Q: The target is the bacterial potassium transporter TrkA: MSHFAVIGLGSFGFHVATGLVKAGHQVVAIDLDEKKVEQIKDQVTQAVIYDAKEKANLPEIIGDEMDAVIVSLGKKIEESILITFYLKEMNIPRIIVKSINEVHGKLLSLIGASDIIYPEKSEAGRLVQKLTSRNLIEHIPLAEEHSIVQFEAPDSFIGKSLKELQLRNKHKVEVIAIKEVVTDKFYVVPEADFKIKPDSALILIGKDSDIAKLKFPKS

The starting minibinder is: MSEREEVRKELREIADELKKIFKKLEDEGKIDLNKGKDGSLFLIVLAELFFNYLEERGLVEKYFDDAVDVLKEEAKKFFEELEEERKKKKR

Predicted complex (target, then binder):
């Protein structure tokens, strides 16, 4: 069980706060807008109407022994900077700040933010990936920049061996297994001379940037 | 023992424990590792455990290739052992 504070209850902050409570954690949700606090009050441990720009009472409202504070103020970049500075002075061990601007994100990091997140950019990137990657079945993050994915074999792969495709050498992704959709058959660590059959899915591990570069023409 | 050897040893121990869990689930009839769904679940969970171990220690970039190699080695061994056991039971 961990203790979190969420400052700013727009769409992102609201869902972070309620999600952390559902995961079994204690959450203090903070916003200046009374209506937003009213909306969340029964879904978090404590909800407080407070202007976090006001330094004087912030330590009392957040409390001691906080594991992380999430600052989610969106367009209020000046306020994010100020509040991040206050939280750093309070020795909060992890300060996670939402930003829509990389320049201000760099400043927030210099001030003391532990992590800068860009939810709109991240979501736009996922949408672009879906629209341009016709063969991606499933994408599961393993680390910050690495994932395991299930990738439907495009027509251009059918009949070719893993050796001919050179996925490791040319695309820097590793084929861990191949799954046949119709037969539900599973080939763990297939040999280089394994030839791709129709209706195959490849299980790949690699960097997200390398996986995203896998481009295949229609049919 | 070098850091690389120690990391590979720890990853193999993680794999051994996951193999025990999945073997028990299969023996209980809750999964069928011959099926692509359950086989891919094993690989995904194994990868998640390996990368969680590395990420907690800041070692992802340094030992990514080692983790993938160990994952492939241990997975291949596990599924080969399962296949051999099934052939013996059918006799």
């Amino acid at each position: 069980m961990s203790h979190f504070a969420v400052i700013g209850l727009g769409s992102f902050g609201f869902h972070v706060a309620t999600g952390l409570v559902k995961a079994g954690h204690q959450v203090v949700a903070i916003d200046l807008d009374e209506k937003k606090v009213e909306q969340i009050k029964d879904q978090v441990t404590q909800a407080v109407i407070y202007d976090a720009k006001e330094k004087a009472n912030l330590p009392e409202i957040i409390g001691d022994e906080m594991d992380a504070v999430i600052v989610s103020l969106g367009k209020k970049i000046e306020e994010s900077i100020l509040i991040t500075f206050y939280l750093k002075e309070m020795n909060i061990p992890r300060i996670i700040v939402k930003s829509i601007n990389e320049v201000h994100g760099k400043l927030l990091s210099l001030i003391g933010a532990s992590d800068i997140i860009y939810p709109e950019k991240s979501e736009a990137g996922r949408l672009v990936q879906k629209l341009t990657s016709r063969n991606l079945i499933e994408h599961i993050p393993l680390a910050e920049e690495h994932s395991i994915v299930q990738f439907e074999a495009p027509d251009s792969f059918i009949g070719k061996s893993l050796k001919e495709l050179q996925l490791r050498n040319k695309h820097k992704v590793e084929v861990i297994a191949i799954k046949e959709v119709v037969t539900d058959k599973f080939y763990v660590v297939p040999e280089a001379d394994f030839k791709i059959k129709p209706d195959s899915a490849l299980i790949l591990i690699g960097k997200d940037s390398d996986i995203a570069k896998l481009k295949f023409p229609k049919s | 023992m070098s850091e690389r050897e120690e990391v590979r040893k720890e990853l193999r121990e993680i794999a051994d424990e996951l193999k025990k869990i999945f073997k028990k689930l299969e023996d209980e009839g809750k999964i069928d590792l011959n099926k692509g769904k359950d086989g891919s679940l094993f690989l995904i969970v194994l990868a998640e455990l390996f990368f969680n171990y590395l990420e907690e220690r800041g070692l992802v970039e340094k030992y990514f290739d080692d983790a993938v190699d160990v994952l492939k080695e241990e997975a291949k061994k596990f599924f080969e052992e399962l296949e051999e056991e099934r052939k013996k039971k059918k006799r």

A: All structures and outcomes here are computed predictions, not measurements.

Q: What do the binder substitutions G39D and E55W do?

A: Gly39 grazes the target's Phe186, and Glu55 rests against its Ala143. Predicted binding is reduced. Asp39 meets target Phe186 and Val188, and Trp55 adds target Glu144, but hydrogen bonds to target Asp184 disappear. A carboxylate may be costly against hydrophobic side chains.

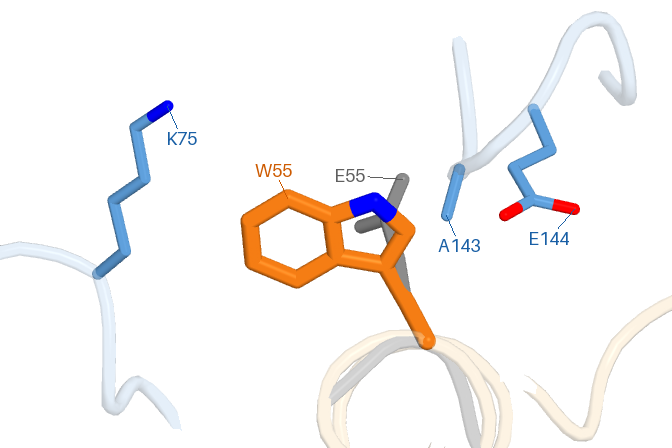
E55W near target Ala143 and Glu144, with the old side chain gray, the new orange and target residues blue. In every panel, a dashed line is a polar contact in that particular model; the description keeps to bonds found in a majority of the models.

Q: What about F51Y with L71A?

A: Binder Phe51 and Leu71 touch target Leu142 and Ile176, respectively. Predicted affinity falls sharply. No reliable pose emerges, so disrupted hydrophobic packing is only a guess.

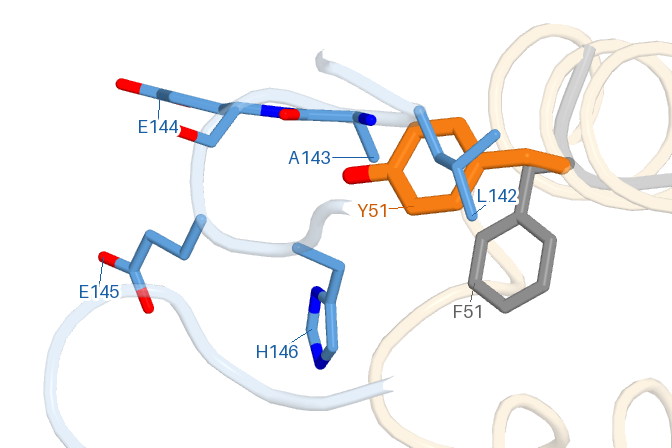
F51Y overlaid on the earlier pose, near target Leu142 and His146.

Q: And G36P with S40E?

A: Gly36 hydrogen-bonds to target Asp184, and Ser40 touches target Phe186. Predicted binding is essentially unchanged, so the starting design remains the baseline. Glu40 forms a salt bridge with target Lys179, perhaps offsetting the backbone hydrogen bonds that Pro36 gives up.

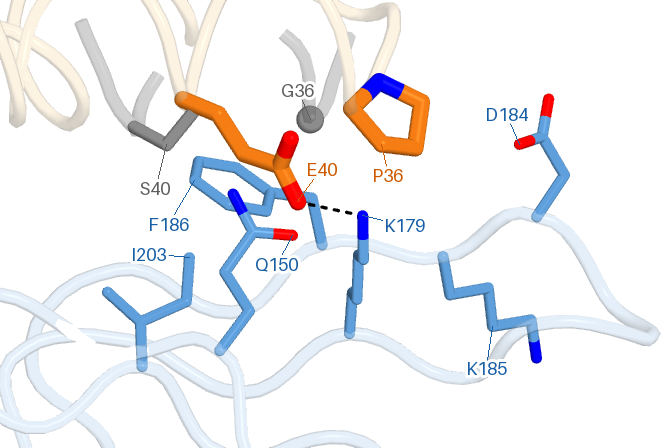
G36P and S40E beside target Lys179, Asp184 and Phe186.

Q: How do L71Y and K76R fare?

A: Leu71 contacts target Ile176, while Lys76 touches the target's Val189 and pairs with its Glu191. This variant is a poorer predicted binder. Tyr71 keeps its contact, but binder Leu43 and Lys72 lose Ile176, and Arg76 trades the salt bridge for a hydrogen bond to Val189's backbone. Either substitution could be responsible.

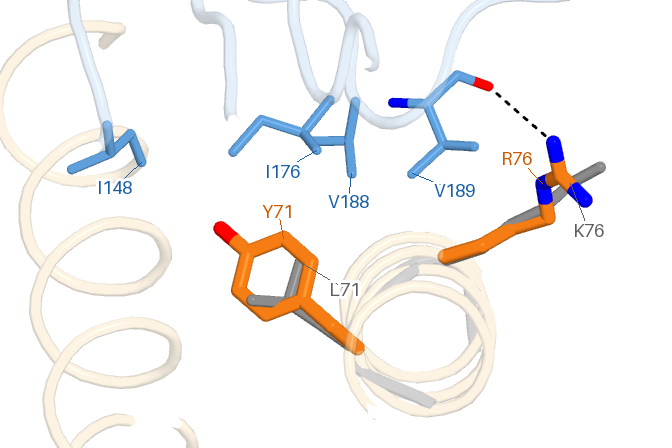
L71Y and K76R near target Ile176 and Val189.

Q: What happens with G39A and F64Y?

A: Gly39 skims target Phe186, and Phe64 lies against target His146 and Ile205. Predicted affinity rises, and this variant becomes the baseline. Ala39 settles against Phe186, while Tyr64 keeps both contacts and hydrogen-bonds to Ile205's backbone. The added methyl and hydroxyl may both help.

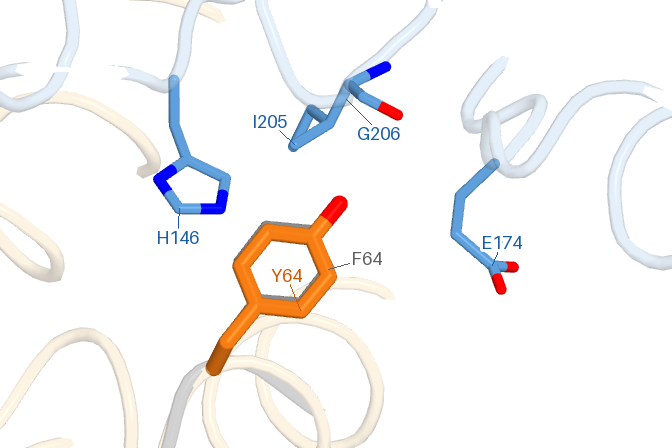
F64Y beside target His146 and Ile205.

Q: And E48D with V68Q?

A: In the new baseline, Glu48 hydrogen-bonds to the target's Asn101 and His104 and touches its Ile140 and Leu142. Val68 contacts target Glu174. Predicted binding is much weaker, with no dependable pose. The shorter aspartate might not reach those partners, though Gln68 could also be responsible.

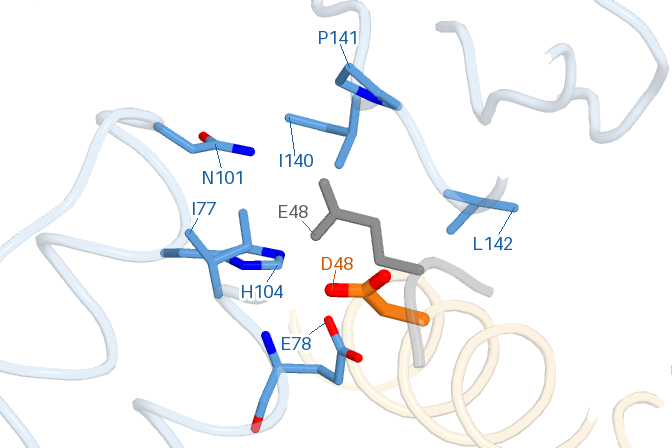
E48D near target Asn101, His104, Ile140 and Leu142.

Q: What do A47F and E56D do?

A: Ala47, on binder helix 2, touches target Leu142; Glu56 has no lasting target contact. Predicted affinity falls steeply. Phe47 additionally reaches target Ile148 and Ile205, and Asp56 pairs with the target's Lys76. These gains don't explain the drop, although the ring may crowd the interface.

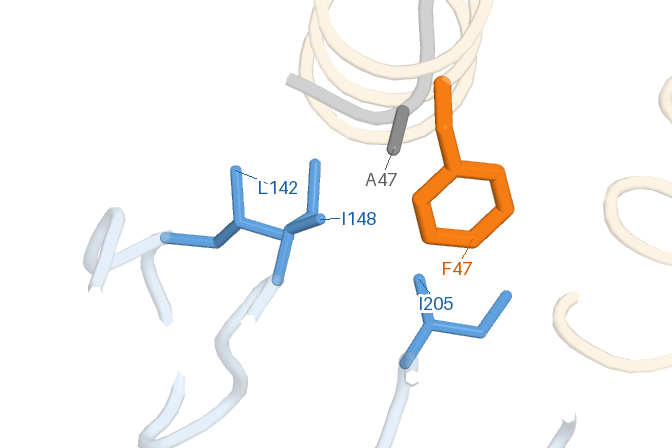
A47F among target Leu142, Ile148 and Ile205.

Q: How about K35Y with A47V?

A: Lys35, in a binder loop, brushes target Asp184, and Ala47 meets target Leu142. Predicted binding is reduced. Tyr35 finds no steady partner. Val47 adds target Ile148 and Ile205, but binder Ile44 loses Ile148, suggesting that even modest bulk displaces neighbours.

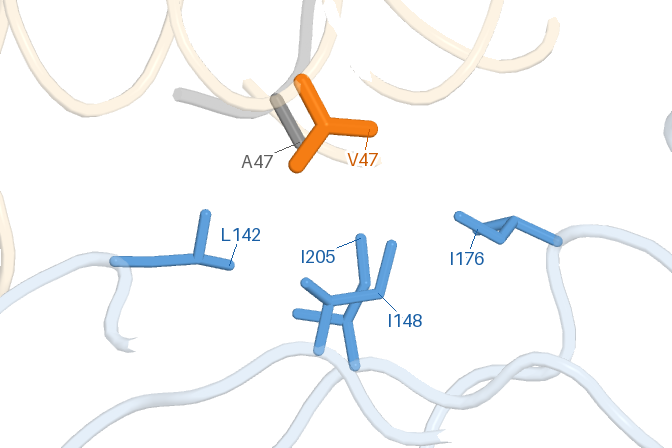
A47V near target Leu142, Ile148 and Ile205.

Q: And I21Q with A47L?

A: Ile21, on binder helix 1, touches target Ile111, and Ala47 sits against target Leu142. The result is a poorer predicted binder. The pose shifts, Gln21 loses its contact, and Leu47 adds target Ile148 and Ile205. Three larger residues now suggest limited room at position 47, though none is tested alone.

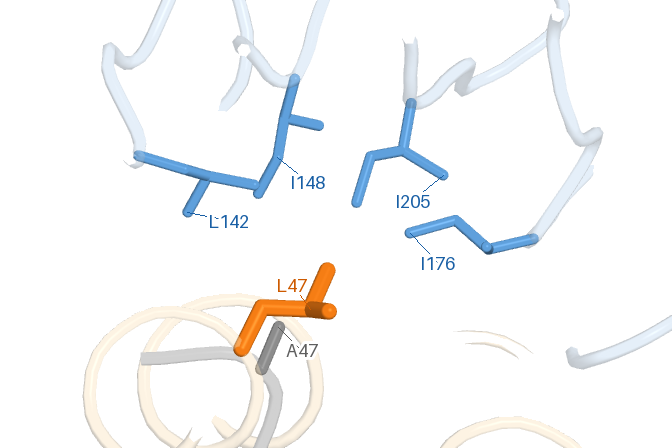
A47L beside target Leu142, Ile148 and Ile205.

Q: What comes of L43F and E61N?

A: Leu43 contacts target Ile176 and Phe186, while Glu61 sits near the target's like-charged Glu145. Predicted binding is weaker, although Asn61 removes that repulsion. Phe43 adds target Ala177 and Val188, but binder Phe79 loses Phe186 and binder Lys76 loses target Val189. The rigid ring may push its neighbours aside.

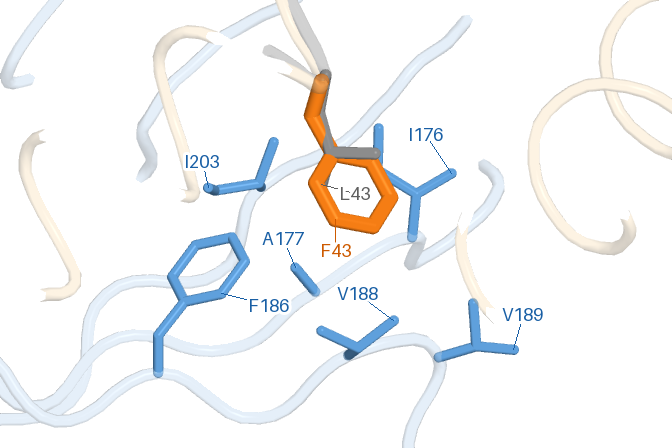
L43F among target Ile176, Ala177, Phe186 and Val188.

Q: And L25F with L43M?

A: Leu25 touches target Leu110, and Leu43 meets target Ile176 and Phe186. Predicted binding is about the same, so neither substitution is kept. In a shifted pose, the flexible Met43 adds target Val188, while Phe25 loses Leu110. Gains and losses may cancel.

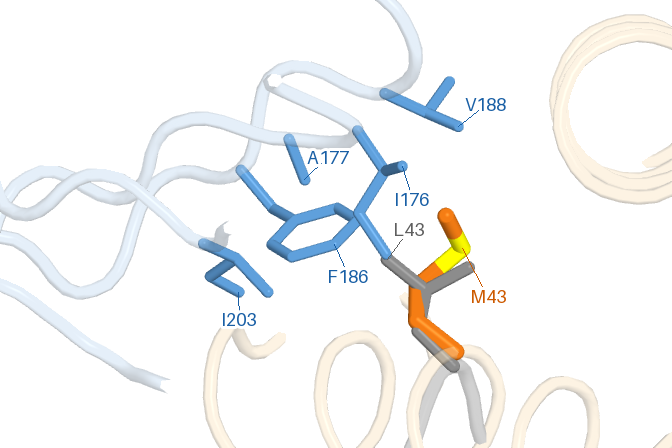
L43M near target Ile176, Phe186 and Val188.

Q: What about F51L and K72R?

A: Phe51 rests on target Leu142; Lys72 pairs with the target's Glu174 and touches its Ile176 and Val189. Predicted affinity falls. Leu51 retains Leu142 and adds target His146. Arg72 keeps the salt bridge and hydrogen-bonds to target Val175's backbone, but leaves Ile176. That loss, or the missing aromatic ring, may matter.

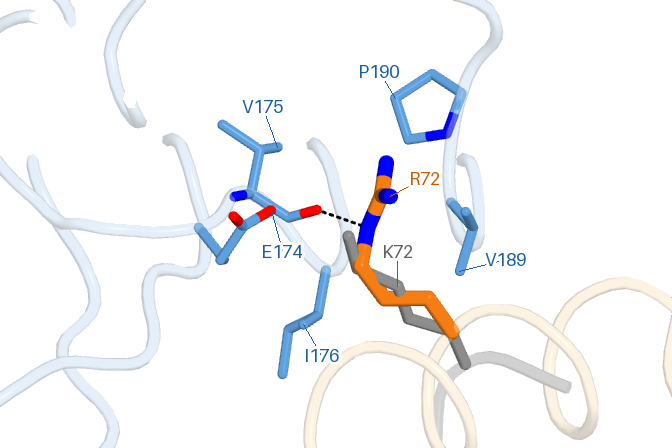
K72R beside target Glu174, Val175 and Ile176.

Q: How do Y64W and K76W fare?

A: Tyr64 touches the target's His146 and hydrogen-bonds to its Ile205, while Lys76 pairs with target Glu191. Predicted binding is reduced. Trp64 adds target Gly206 and Trp76 adds target Val188, but both polar interactions vanish. Extra surface apparently cannot replace them.

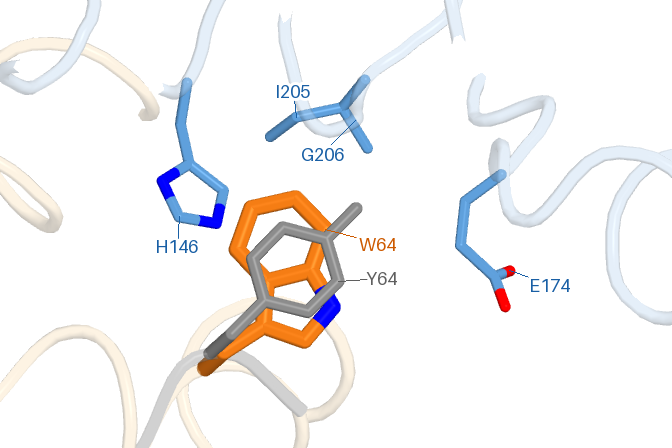
Y64W near target His146, Ile205 and Gly206.

Q: And E6K with E48M?

A: Binder Glu6 has no steady target partner. Glu48 hydrogen-bonds to the target's Asn101 and His104 and lies against its Ile140 and Leu142. Predicted binding is stronger, and both substitutions join the baseline. Met48 gives up those bonds, keeps Ile140 and Leu142, and adds target Ile77 and Val103. Lys6 makes no steady contact, so the likelier cause is methionine suiting this largely hydrophobic patch.

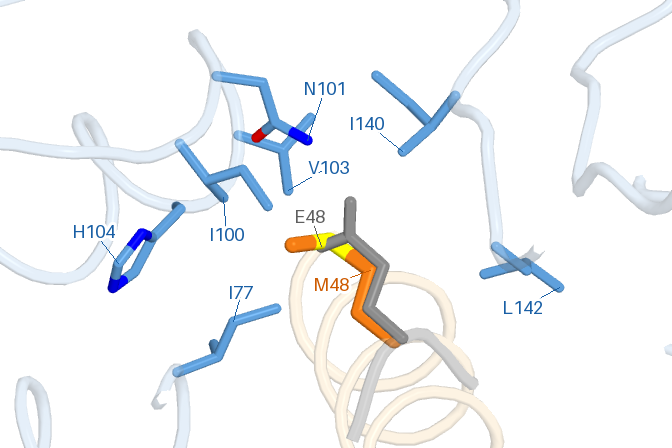
E48M among target Ile77, Val103, Ile140 and Leu142.

Q: What do S40I and R91Q do?

A: Ser40 only grazes target Gln150, Lys179, Phe186 and Ile203; the binder's terminal Arg91 has no lasting contact. Predicted affinity rises, and both are kept. Ile40 nestles against target Ile137 and Phe186, while Gln91 stays unengaged. The hydrophobic packing probably helps outweigh lost hydrogen bonds to target Asp184, as may a new salt bridge between binder Glu61 and target Lys207.

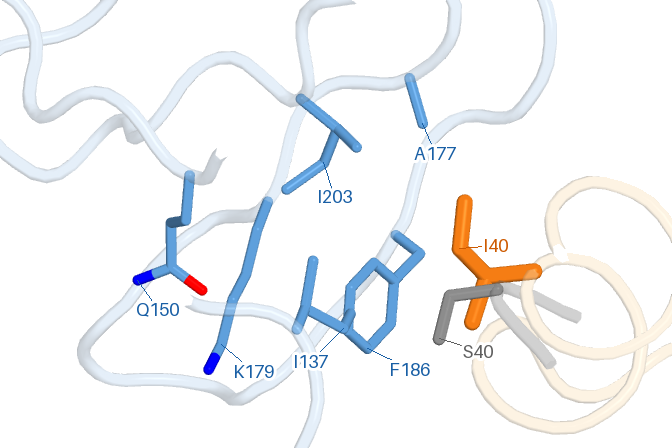
S40I beside target Ile137 and Phe186.

Q: Which design is best overall?

A: The one carrying E6K, G39A, S40I, E48M, F64Y and R91Q, a far better predicted binder than the start, with a confidently modelled interface: MSEREKVRKELREIADELKKIFKKLEDEGKIDLNKGKDAILFLIVLAMLFFNYLEERGLVEKYYDDAVDVLKEEAKKFFEELEEERKKKKQ

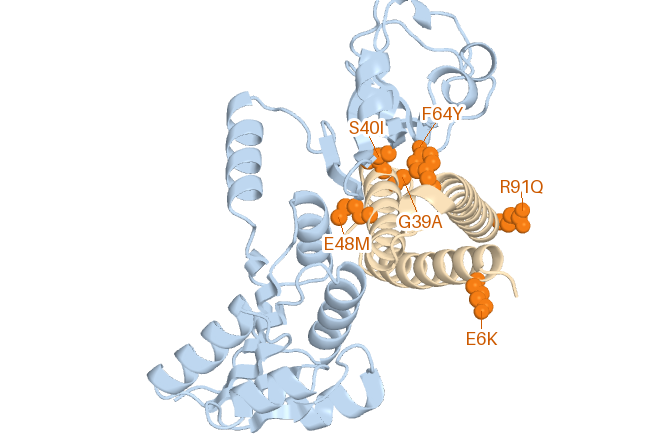
The final complex, with the target pale blue, the binder pale orange and substituted side chains as orange spheres.

Q: What does this target want from a binder?

A: The predictions favor a hydrophobic face on binder helix 2: Ile40 against target Ile137 and Phe186, Ile44 and Met48 against target Val103 and Ile140, and Phe51 against target Leu142, with small alanines at 39 and 47. On helix 1, Ile21 and Leu25 cover target Ile111.

Helix 3 supplies polar anchors: Tyr64 hydrogen-bonds to target Ile205's backbone, Lys72 and Lys76 pair with target Glu174 and Glu191, and Asp65 and Asp69 pair with target Arg168.

In the binder, the predictions disfavor bulk at 47, aspartate at 39 or 48, phenylalanine at 43, and replacing Phe51, Leu71, Tyr64, Lys72 or Lys76. Because every substitution comes paired with another, each single-position preference remains an inference.